# Reshaping a nanobody against a Streptomyces MbtH protein

The nanobody covered a strand surface of its target, a Streptomyces MbtH family NRPS accessory protein, along with a neighbouring helix and loops. Exposed tryptophans and aliphatic side chains lay there among polar groups available for hydrogen bonding.

Target sequence: MSEQTTEARYVVVINDEEQYSVWAAGRAVPAGWHTTGHEGTREECLEHIGRVWTDMRPRSLRQAMGDA

Starting nanobody: EVQLVESGGGLVQAGGSLRLSCVASGIDYGLLTMAWYRQPPGNERDWVATIIGKKTQYADSVKGRFTVSRDNAKNTLYLQMNSLEPEDTATYYCWDILNDIWGQGTLVTVSS

Structure prediction before any mutation:
Amino acid sequence: MSEQTTEARYVVVINDEEQYSVWAAGRAVPAGWHTTGHEGTREECLEHIGRVWTDMRPRSLRQAMGDA
Amino acid sequence: EVQLVESGGGLVQAGGSLRLSCVASGIDYGLLTMAWYRQPPGNERDWVATIIGKKTQYADSVKGRFTVSRDNAKNTLYLQMNSLEPEDTATYYCWDILNDIWGQGTLVTVSS
């Protein structure tokens, strides 16, 4: 058993449609996505997304519906 | 290479139900941020629903009738469609938003 438990690190990423996902820390972020600065375990990132992503409609749809 | 394959479409009478499946292949990760879209004949693709983890949201036009679920062990995303209406006629696509991968679609036709 390692004295140091190393859990995989993830970052919360966002795209231009204001949609969120989780990405492995240290890997280049996919084209069209940007880090949000939030980092943690997979579960911590999912919990964060659950709190902050309150309208999951793509931004383009929100704009088309006049909610901009 | 990553591929998404939708299935489960078909002809159904109004008021009926169908369950669509979206099976991912070539992916070593669970289906985390996924969406369902539909393209009615002659129209643009419309957003239907998005799921991440346990969180889902639906377009107002399908809320209360459609349910998204997933089975990460099978790399499969589901769309349960109840109380179908002719306006639900469309080709349904699943989308892996992070990887920008779309399936080829499955046609749902709802007859009156």
């Amino acid at each position: 058993m390692s004295e140091q438990t190393t859990e995989a690190r993830y970052v919360v990423v966002i795209n231009d449609e204001e949609q969120y996902s989780v990405w492995a820390a240290g890997r280049a972020v996919p084209a069209g996505w940007h880090t949000t600065g939030h980092e943690g375990t997979r579960e911590e990132c999912l919990e964060h997304i659950g709190r902050v992503w309150t309208d999951m409609r793509p931004r383009s749809l929100r704009q088309a519906m006049g909610d901009a | 290479e990553v591929q998404l394959v939708e299935s489960g479409g078909g002809l159904v009478q109004a008021g009926g139900s169908l369950r669509l499946s979206c099976v991912a292949s070539g992916i070593d990760y669970g289906l985390l941020t996924m969406a369902w879209y539909r393209q009615p004949p002659g129209n643009e693709r419309d957003w239907v629903a998005t799921i991440i983890g346990k969180k889902t949201q639906y377009a107002d036009s399908v809320k209360g009738r459609f349910t998204v679920s997933r089975d990460n062990a099978k790399n499969t995303l589901y769309l349960q469609m109840n109380s179908l209406e002719p306006e639900d006629t469309a080709t349904y696509y699943c989308w892996d938003i992070l990887n920008d991968i779309w399936g080829q679609g499955t046609l749902v036709t709802v007859s009156s």

All structures and shifts in binding described here were computed, not measured. Numbering runs sequentially along each chain, without an antibody scheme. Residues belong to the nanobody unless marked as the target's, and "the parent sequence" means the best design at that point.

## Variant 1

The way I see it, p.Gly53Leu was a predicted loss for binding. This CDR2 glycine had only grazed target Leu46, and with leucine no reliable complex emerged. The loop may have needed glycine's small size or backbone freedom.

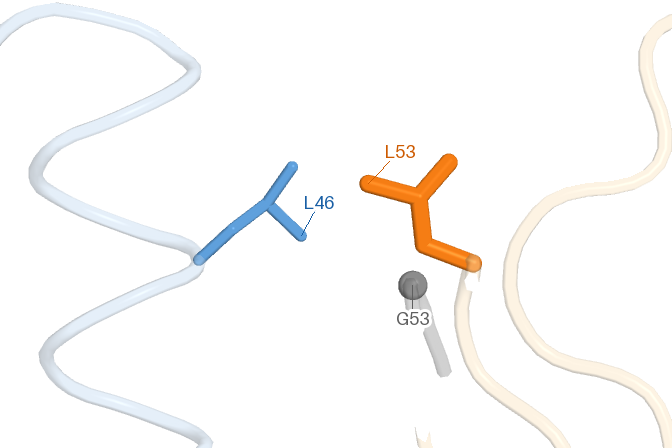
The p.Gly53Leu site beside target Leu46, with the old residue gray, the new one orange and the target's blue. Dashes in these pictures mark polar contacts in a single prediction; some don't hold up in repeat predictions, and the text doesn't count them.

## Variant 2

Set against the parent sequence, p.Thr50Leu was about indistinguishable in predicted binding. In CDR2, threonine had rested on target Met56, and leucine reached target Trp53 as well. The extra hydrophobic contact brought no evident benefit, so threonine stayed.

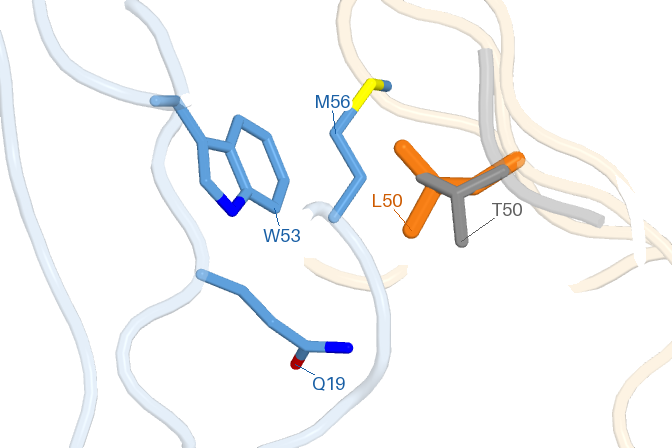
The p.Thr50Leu change near target Gln19, Trp53 and Met56.

## Variant 3

Predicted affinity increased following p.Leu98Pro, which was carried forward. In CDR3, proline kept leucine's packing against target Ser21, Trp23 and Trp33, but gave up target Pro30 and a backbone hydrogen bond to target Trp33. Meanwhile, Leu31 gained contact with target Val22, and Leu32 and Asn99 with target Trp23. Proline restricts the backbone, so it may have settled the loop in a shape that seated these other residues better.

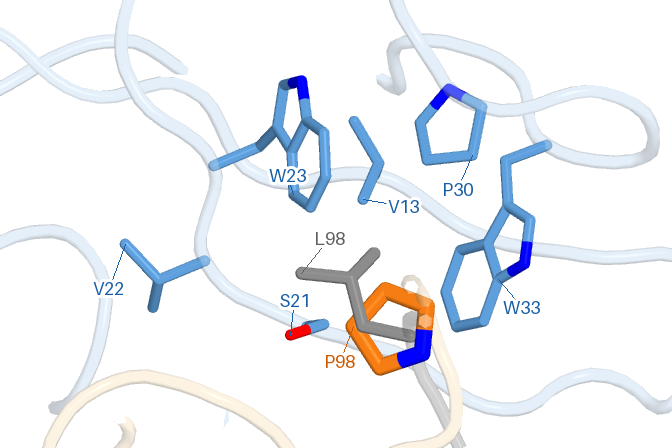
The p.Leu98Pro change among target Ser21, Trp23, Pro30 and Trp33.

## Variant 4

I read p.Thr33His, p.Ile51Trp, p.Gln57Glu and p.Asn99Ile together as a large predicted loss. In the parent sequence, Thr33 had hydrogen-bonded to target Tyr20 and Ser21, Gln57 to target Asp55 and Met56, and Asn99 to target Arg27, while Ile51 hardly met the target. The variant could not be placed confidently. Crowding or a new negative charge beside target Asp55 were plausible causes, but neither was isolated.

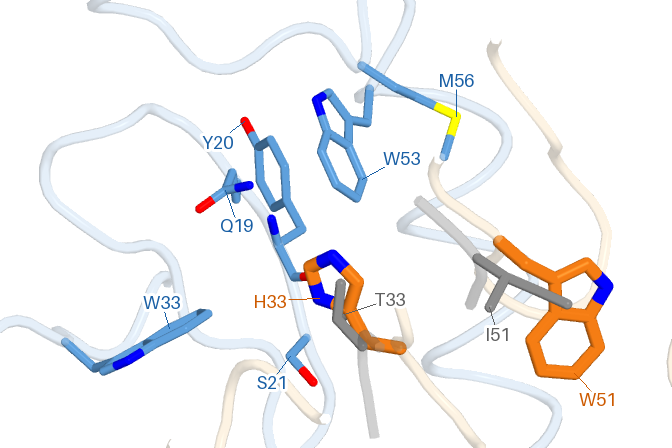
The p.Thr33His and p.Ile51Trp changes near target Tyr20, Ser21, Trp53 and Met56.

## Variant 5

Compared with the parent sequence, the combination of p.Asp28Glu, p.Thr50Val, p.Ile97Thr and p.Asn99Gly showed superior predicted binding, and all four were kept.

Ile97 had lain against target Gln19 and Trp33; threonine retained the tryptophan contact and added a hydrogen bond to target Ser21. Gly99 traded asparagine's contacts with target Trp23 and Arg27 for a backbone hydrogen bond to target Trp33. Val50 still touched target Met56, and position 28 still had no steady partner. Framework Tyr37 gained a hydrogen bond to target Gln19, while Leu31 lost its packing. Better polar matching around CDR3 was a plausible explanation, though the gain belonged to the set.

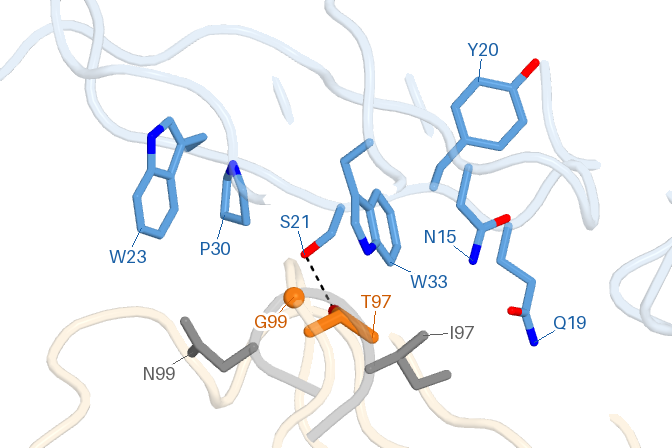
The p.Ile97Thr and p.Asn99Gly changes near target Gln19, Ser21, Trp23 and Trp33.

## Variant 6

Modelled affinity fell sharply after p.Thr56Tyr and p.Gln57Ile. In CDR2, Thr56 had only brushed target Met56, whereas Gln57 had hydrogen-bonded to that residue's backbone and to target Asp55. No trustworthy complex remained. Isoleucine's side chain cannot make those bonds, although the bulky tyrosine may also have interfered.

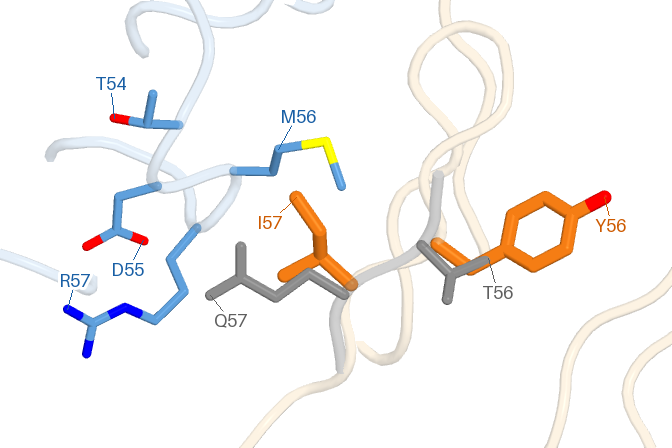
The p.Gln57Ile and p.Thr56Tyr changes, overlaid on the parent's pose near target Asp55 and Met56.

## Variant 7

To my eye, p.Tyr29Trp with p.Gln57Ile was a heavy loss for predicted binding. Tyr29 in CDR1 had leaned on target Tyr10, Val22 and Trp23, and the variant had no dependable placement. Losing Gln57 again made it the common suspect, without clearing the larger ring at position 29.

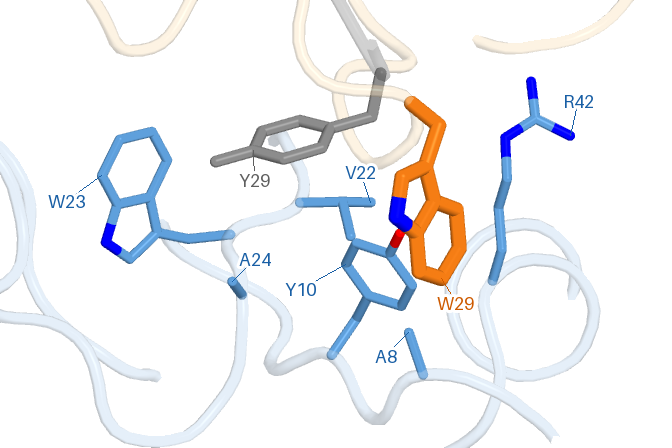
The p.Tyr29Trp change, overlaid on the parent's pose near target Tyr10, Val22 and Trp23.

## Variant 8

Against the parent sequence, the variant carrying p.Tyr29Phe, p.Thr33Val, p.Gln57Leu and p.Pro98Val was far inferior in computed binding. Its position on the target was uncertain. The changes removed the polar groups of Tyr29, Thr33 and Gln57, plus the proline ring nestled against target Trp23 and Trp33. Roughly preserving size was apparently not enough.

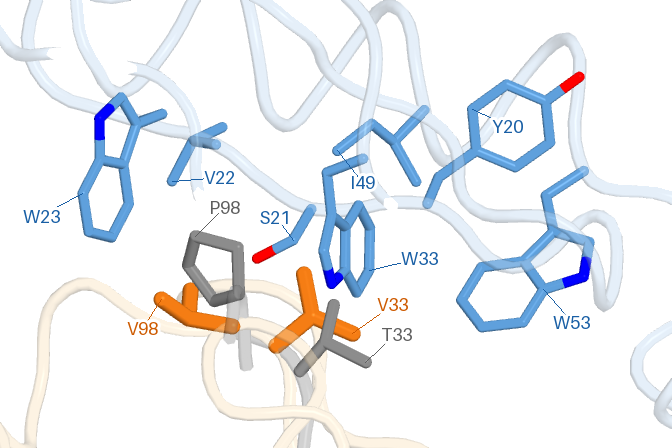
The p.Pro98Val and p.Thr33Val changes near target Tyr20, Ser21, Trp23 and Trp33.

## Variant 9

Expected affinity dropped steeply with p.Glu28Pro, p.Val50Thr, p.Gly53Asn and p.Thr97Ile. Pro28 skimmed target Arg27, Thr50 added target Trp53, and Asn53 settled against target Leu46. However, position 97 lost its hydrogen bond to target Ser21, Tyr37 lost its bond to target Gln19, and Trp95 came away from target Gln19 and Trp33. New CDR2 packing seemingly could not offset the disruption around CDR3.

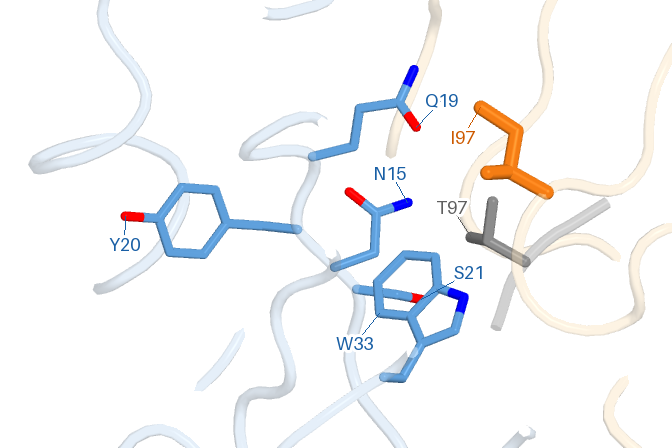
The p.Thr97Ile change near target Gln19, Ser21 and Trp33.

## Variant 10

As I see it, p.Gly53Ser plus p.Gly99Tyr was a predicted loss. Ser53 found no steady partner. Tyr99 reached target Trp23 but lacked glycine's backbone hydrogen bond to target Trp33, which bonded to Asp100 instead. Thr33 also lost its packing with target Ser21. Either glycine may have allowed a useful loop shape.

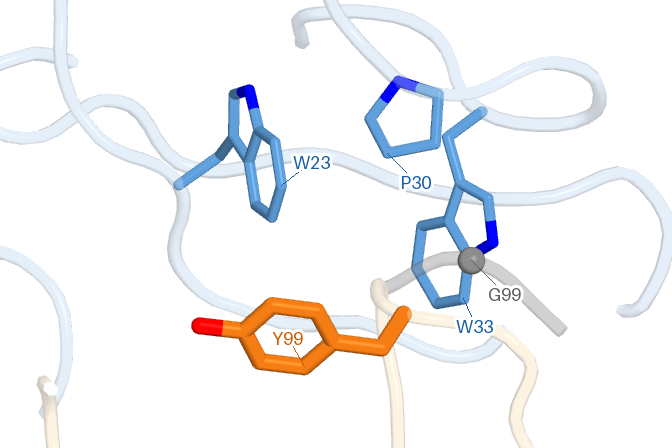
The p.Gly99Tyr change beside target Trp23, Pro30 and Trp33.

## Variant 11

Set beside the parent sequence, p.Ile52Met with p.Trp95Ile gave far inferior modelled binding. Met52 kept isoleucine's partners, target Leu46, Ile49 and Trp53. Ile95, however, no longer reached target Gln19 or Trp33, and the hydrogen bonds from Tyr37 and Thr97 disappeared. I suspect the broad tryptophan ring had supported that polar cluster, though it was not changed alone.

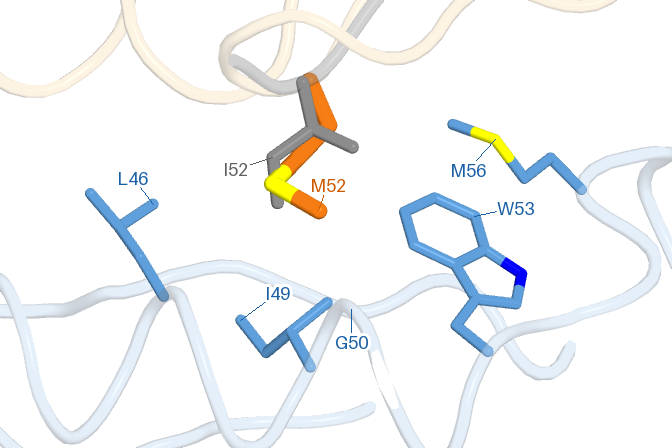
The p.Ile52Met change against target Leu46, Ile49 and Trp53.

## Variant 12

Computed affinity rose following p.Tyr29Glu and p.Leu32Tyr, and both entered the parent sequence. Position 29 left target Tyr10, Val22 and Trp23 to form a salt bridge with target Arg27. Position 32, previously on target Val22 and Leu46, now covered target Tyr10, Val22 and Arg42. Asp100 also engaged target Trp33. The CDR1 changes looked complementary, with a new tyrosine taking over much of the old one's patch while glutamate paired with a nearby positive charge.

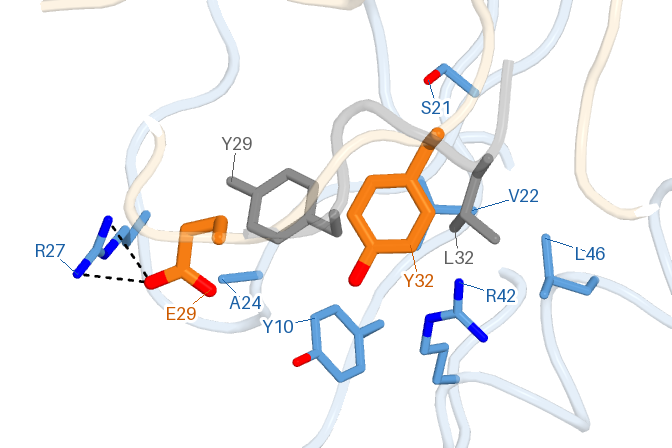
The p.Leu32Tyr and p.Tyr29Glu changes near target Tyr10, Val22, Arg27 and Arg42.

## Variant 13

I count p.Thr97Ile as a large predicted loss. Isoleucine packed against target Gln19 and Trp33 but had no hydroxyl for target Ser21. The bond from Tyr37 to target Gln19 vanished too, as did the Glu29 salt bridge. This single change isolated the value of Thr97 and suggested that the site needed a small polar group more than extra hydrocarbon.

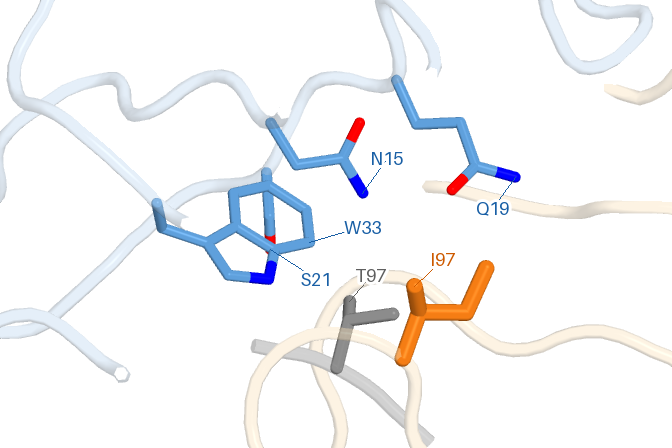
The p.Thr97Ile change among target Asn15, Gln19, Ser21 and Trp33.

## Variant 14

Relative to the parent sequence, p.Thr33Tyr with p.Pro98Met was far inferior in predicted binding. Thr33 had bonded to the backbone of target Tyr20, and Pro98 had fitted among target Val13, Ser21, Trp23, Pro30 and Trp33. No convincing complex formed, perhaps because these snug sites could not accommodate longer side chains.

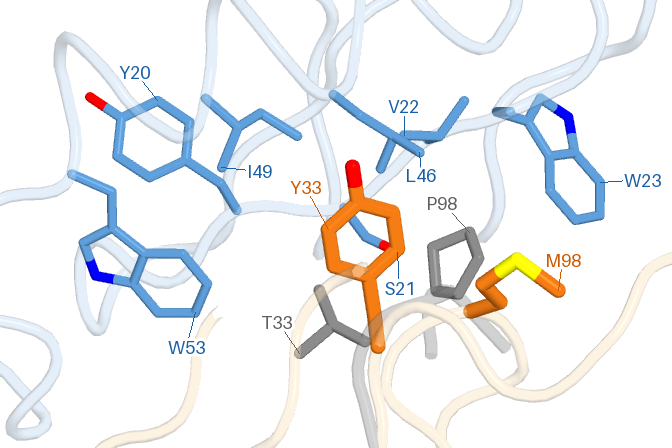
The p.Pro98Met and p.Thr33Tyr changes, overlaid on the parent's pose near target Tyr20, Ser21, Trp23 and Trp53.

## Variant 15

Predicted affinity decreased greatly after p.Tyr32Ser, p.Val50Met, p.Ile52Val and p.Asp100Glu. Ser32 exchanged aromatic packing for a hydrogen bond to target Ser21, Val52 fell short of target Leu46, and Glu100 let go of target Trp33. Met50 added target Gln19 and Trp53, apparently too little compensation.

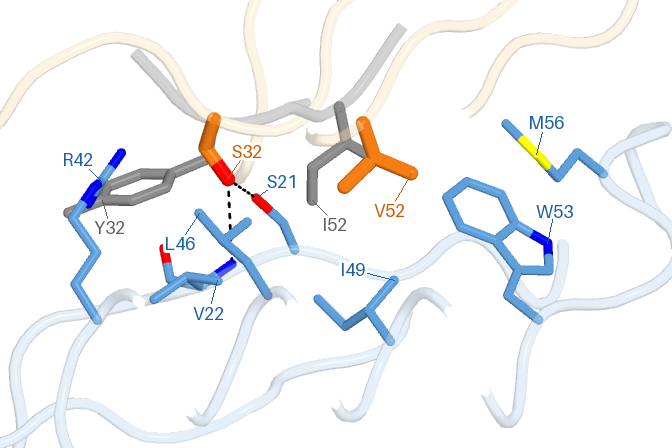
The p.Ile52Val and p.Tyr32Ser changes near target Ser21, Val22, Leu46 and Trp53.

## Variant 16

In my view, p.Glu28Asp with p.Pro98Arg was a loss for modelled binding. Position 28 was marginal either way. Of proline's partners, Arg98 retained only target Trp23, and the Glu29 salt bridge was lost. A long, charged side chain probably suited this largely nonpolar pocket poorly.

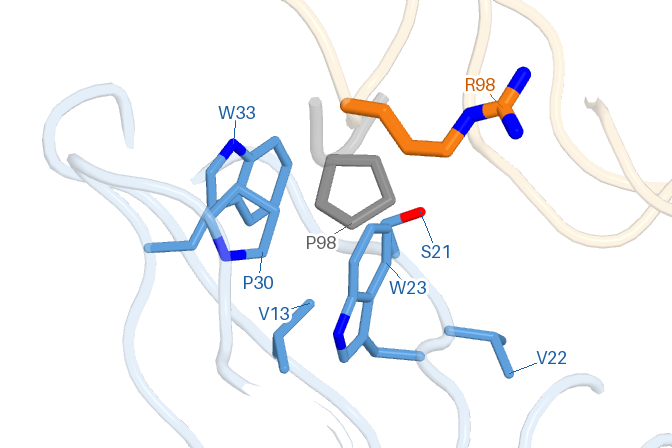
The p.Pro98Arg change among target Val13, Trp23, Pro30 and Trp33.

## Variant 17

Weighed against the parent sequence, p.Lys55His with p.Gln57Ile had far inferior expected binding. Lys55 had hydrogen-bonded to the backbone of target Gly50 and Trp53, next to the Gln57 contacts. No reliable arrangement was found, consistent with CDR2 losing its polar anchors.

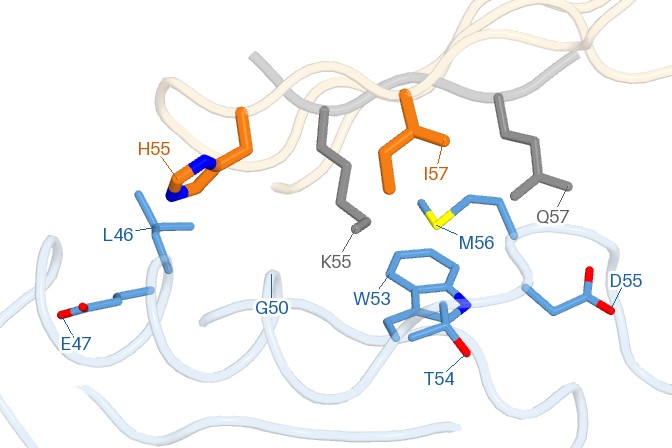
The p.Lys55His and p.Gln57Ile changes near target Gly50, Trp53, Asp55 and Met56.

## What the target wants from a binder

Variant 12 was the best design overall, with far better predicted binding than the start. It carried p.Asp28Glu, p.Tyr29Glu, p.Leu32Tyr, p.Thr50Val, p.Ile97Thr, p.Leu98Pro and p.Asn99Gly.

Final sequence: EVQLVESGGGLVQAGGSLRLSCVASGIEEGLYTMAWYRQPPGNERDWVAVIIGKKTQYADSVKGRFTVSRDNAKNTLYLQMNSLEPEDTATYYCWDTPGDIWGQGTLVTVSS

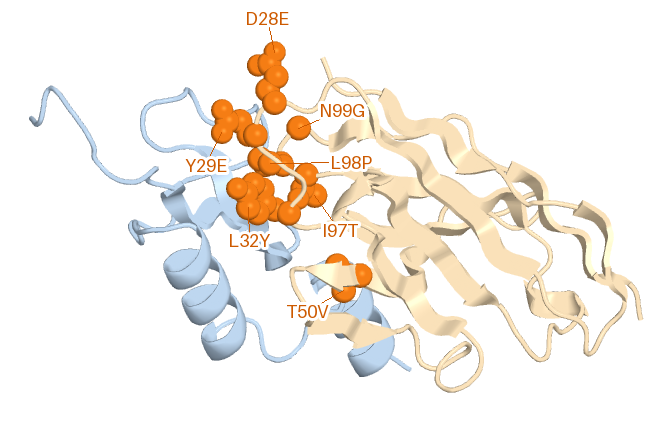
The final complex, with the target pale blue, the nanobody pale orange and side chains differing from the start as orange spheres.

The predictions most clearly favored a compact CDR3, with threonine at 97 bonding to target Ser21 and proline at 98 against target Trp23 and Trp33. Single changes supported both. Trp95, Asp100 and framework Tyr37 completed that patch around target Gln19 and Trp33.

Evidence elsewhere came mostly from combined changes. In CDR1, the predictions favored an acid at 29 facing target Arg27 together with an aromatic ring at 32, and a small hydroxyl-bearing residue at 33. In CDR2, they favored hydrophobic Ile52 on the target helix, with Lys55 and Gln57 supplying hydrogen bonds. Position 50 tolerated some variety, while framework Trp47, resting on target Arg57, Pro58 and Leu61, was never varied.

The predictions argued against enlarging Gly53, putting bulk at 33 or 98, shrinking Trp95, and trading hydrogen-bonding side chains for greasy ones at 57 or 97. Every variant that replaced Gln57 fared far worse, although each carried other changes too.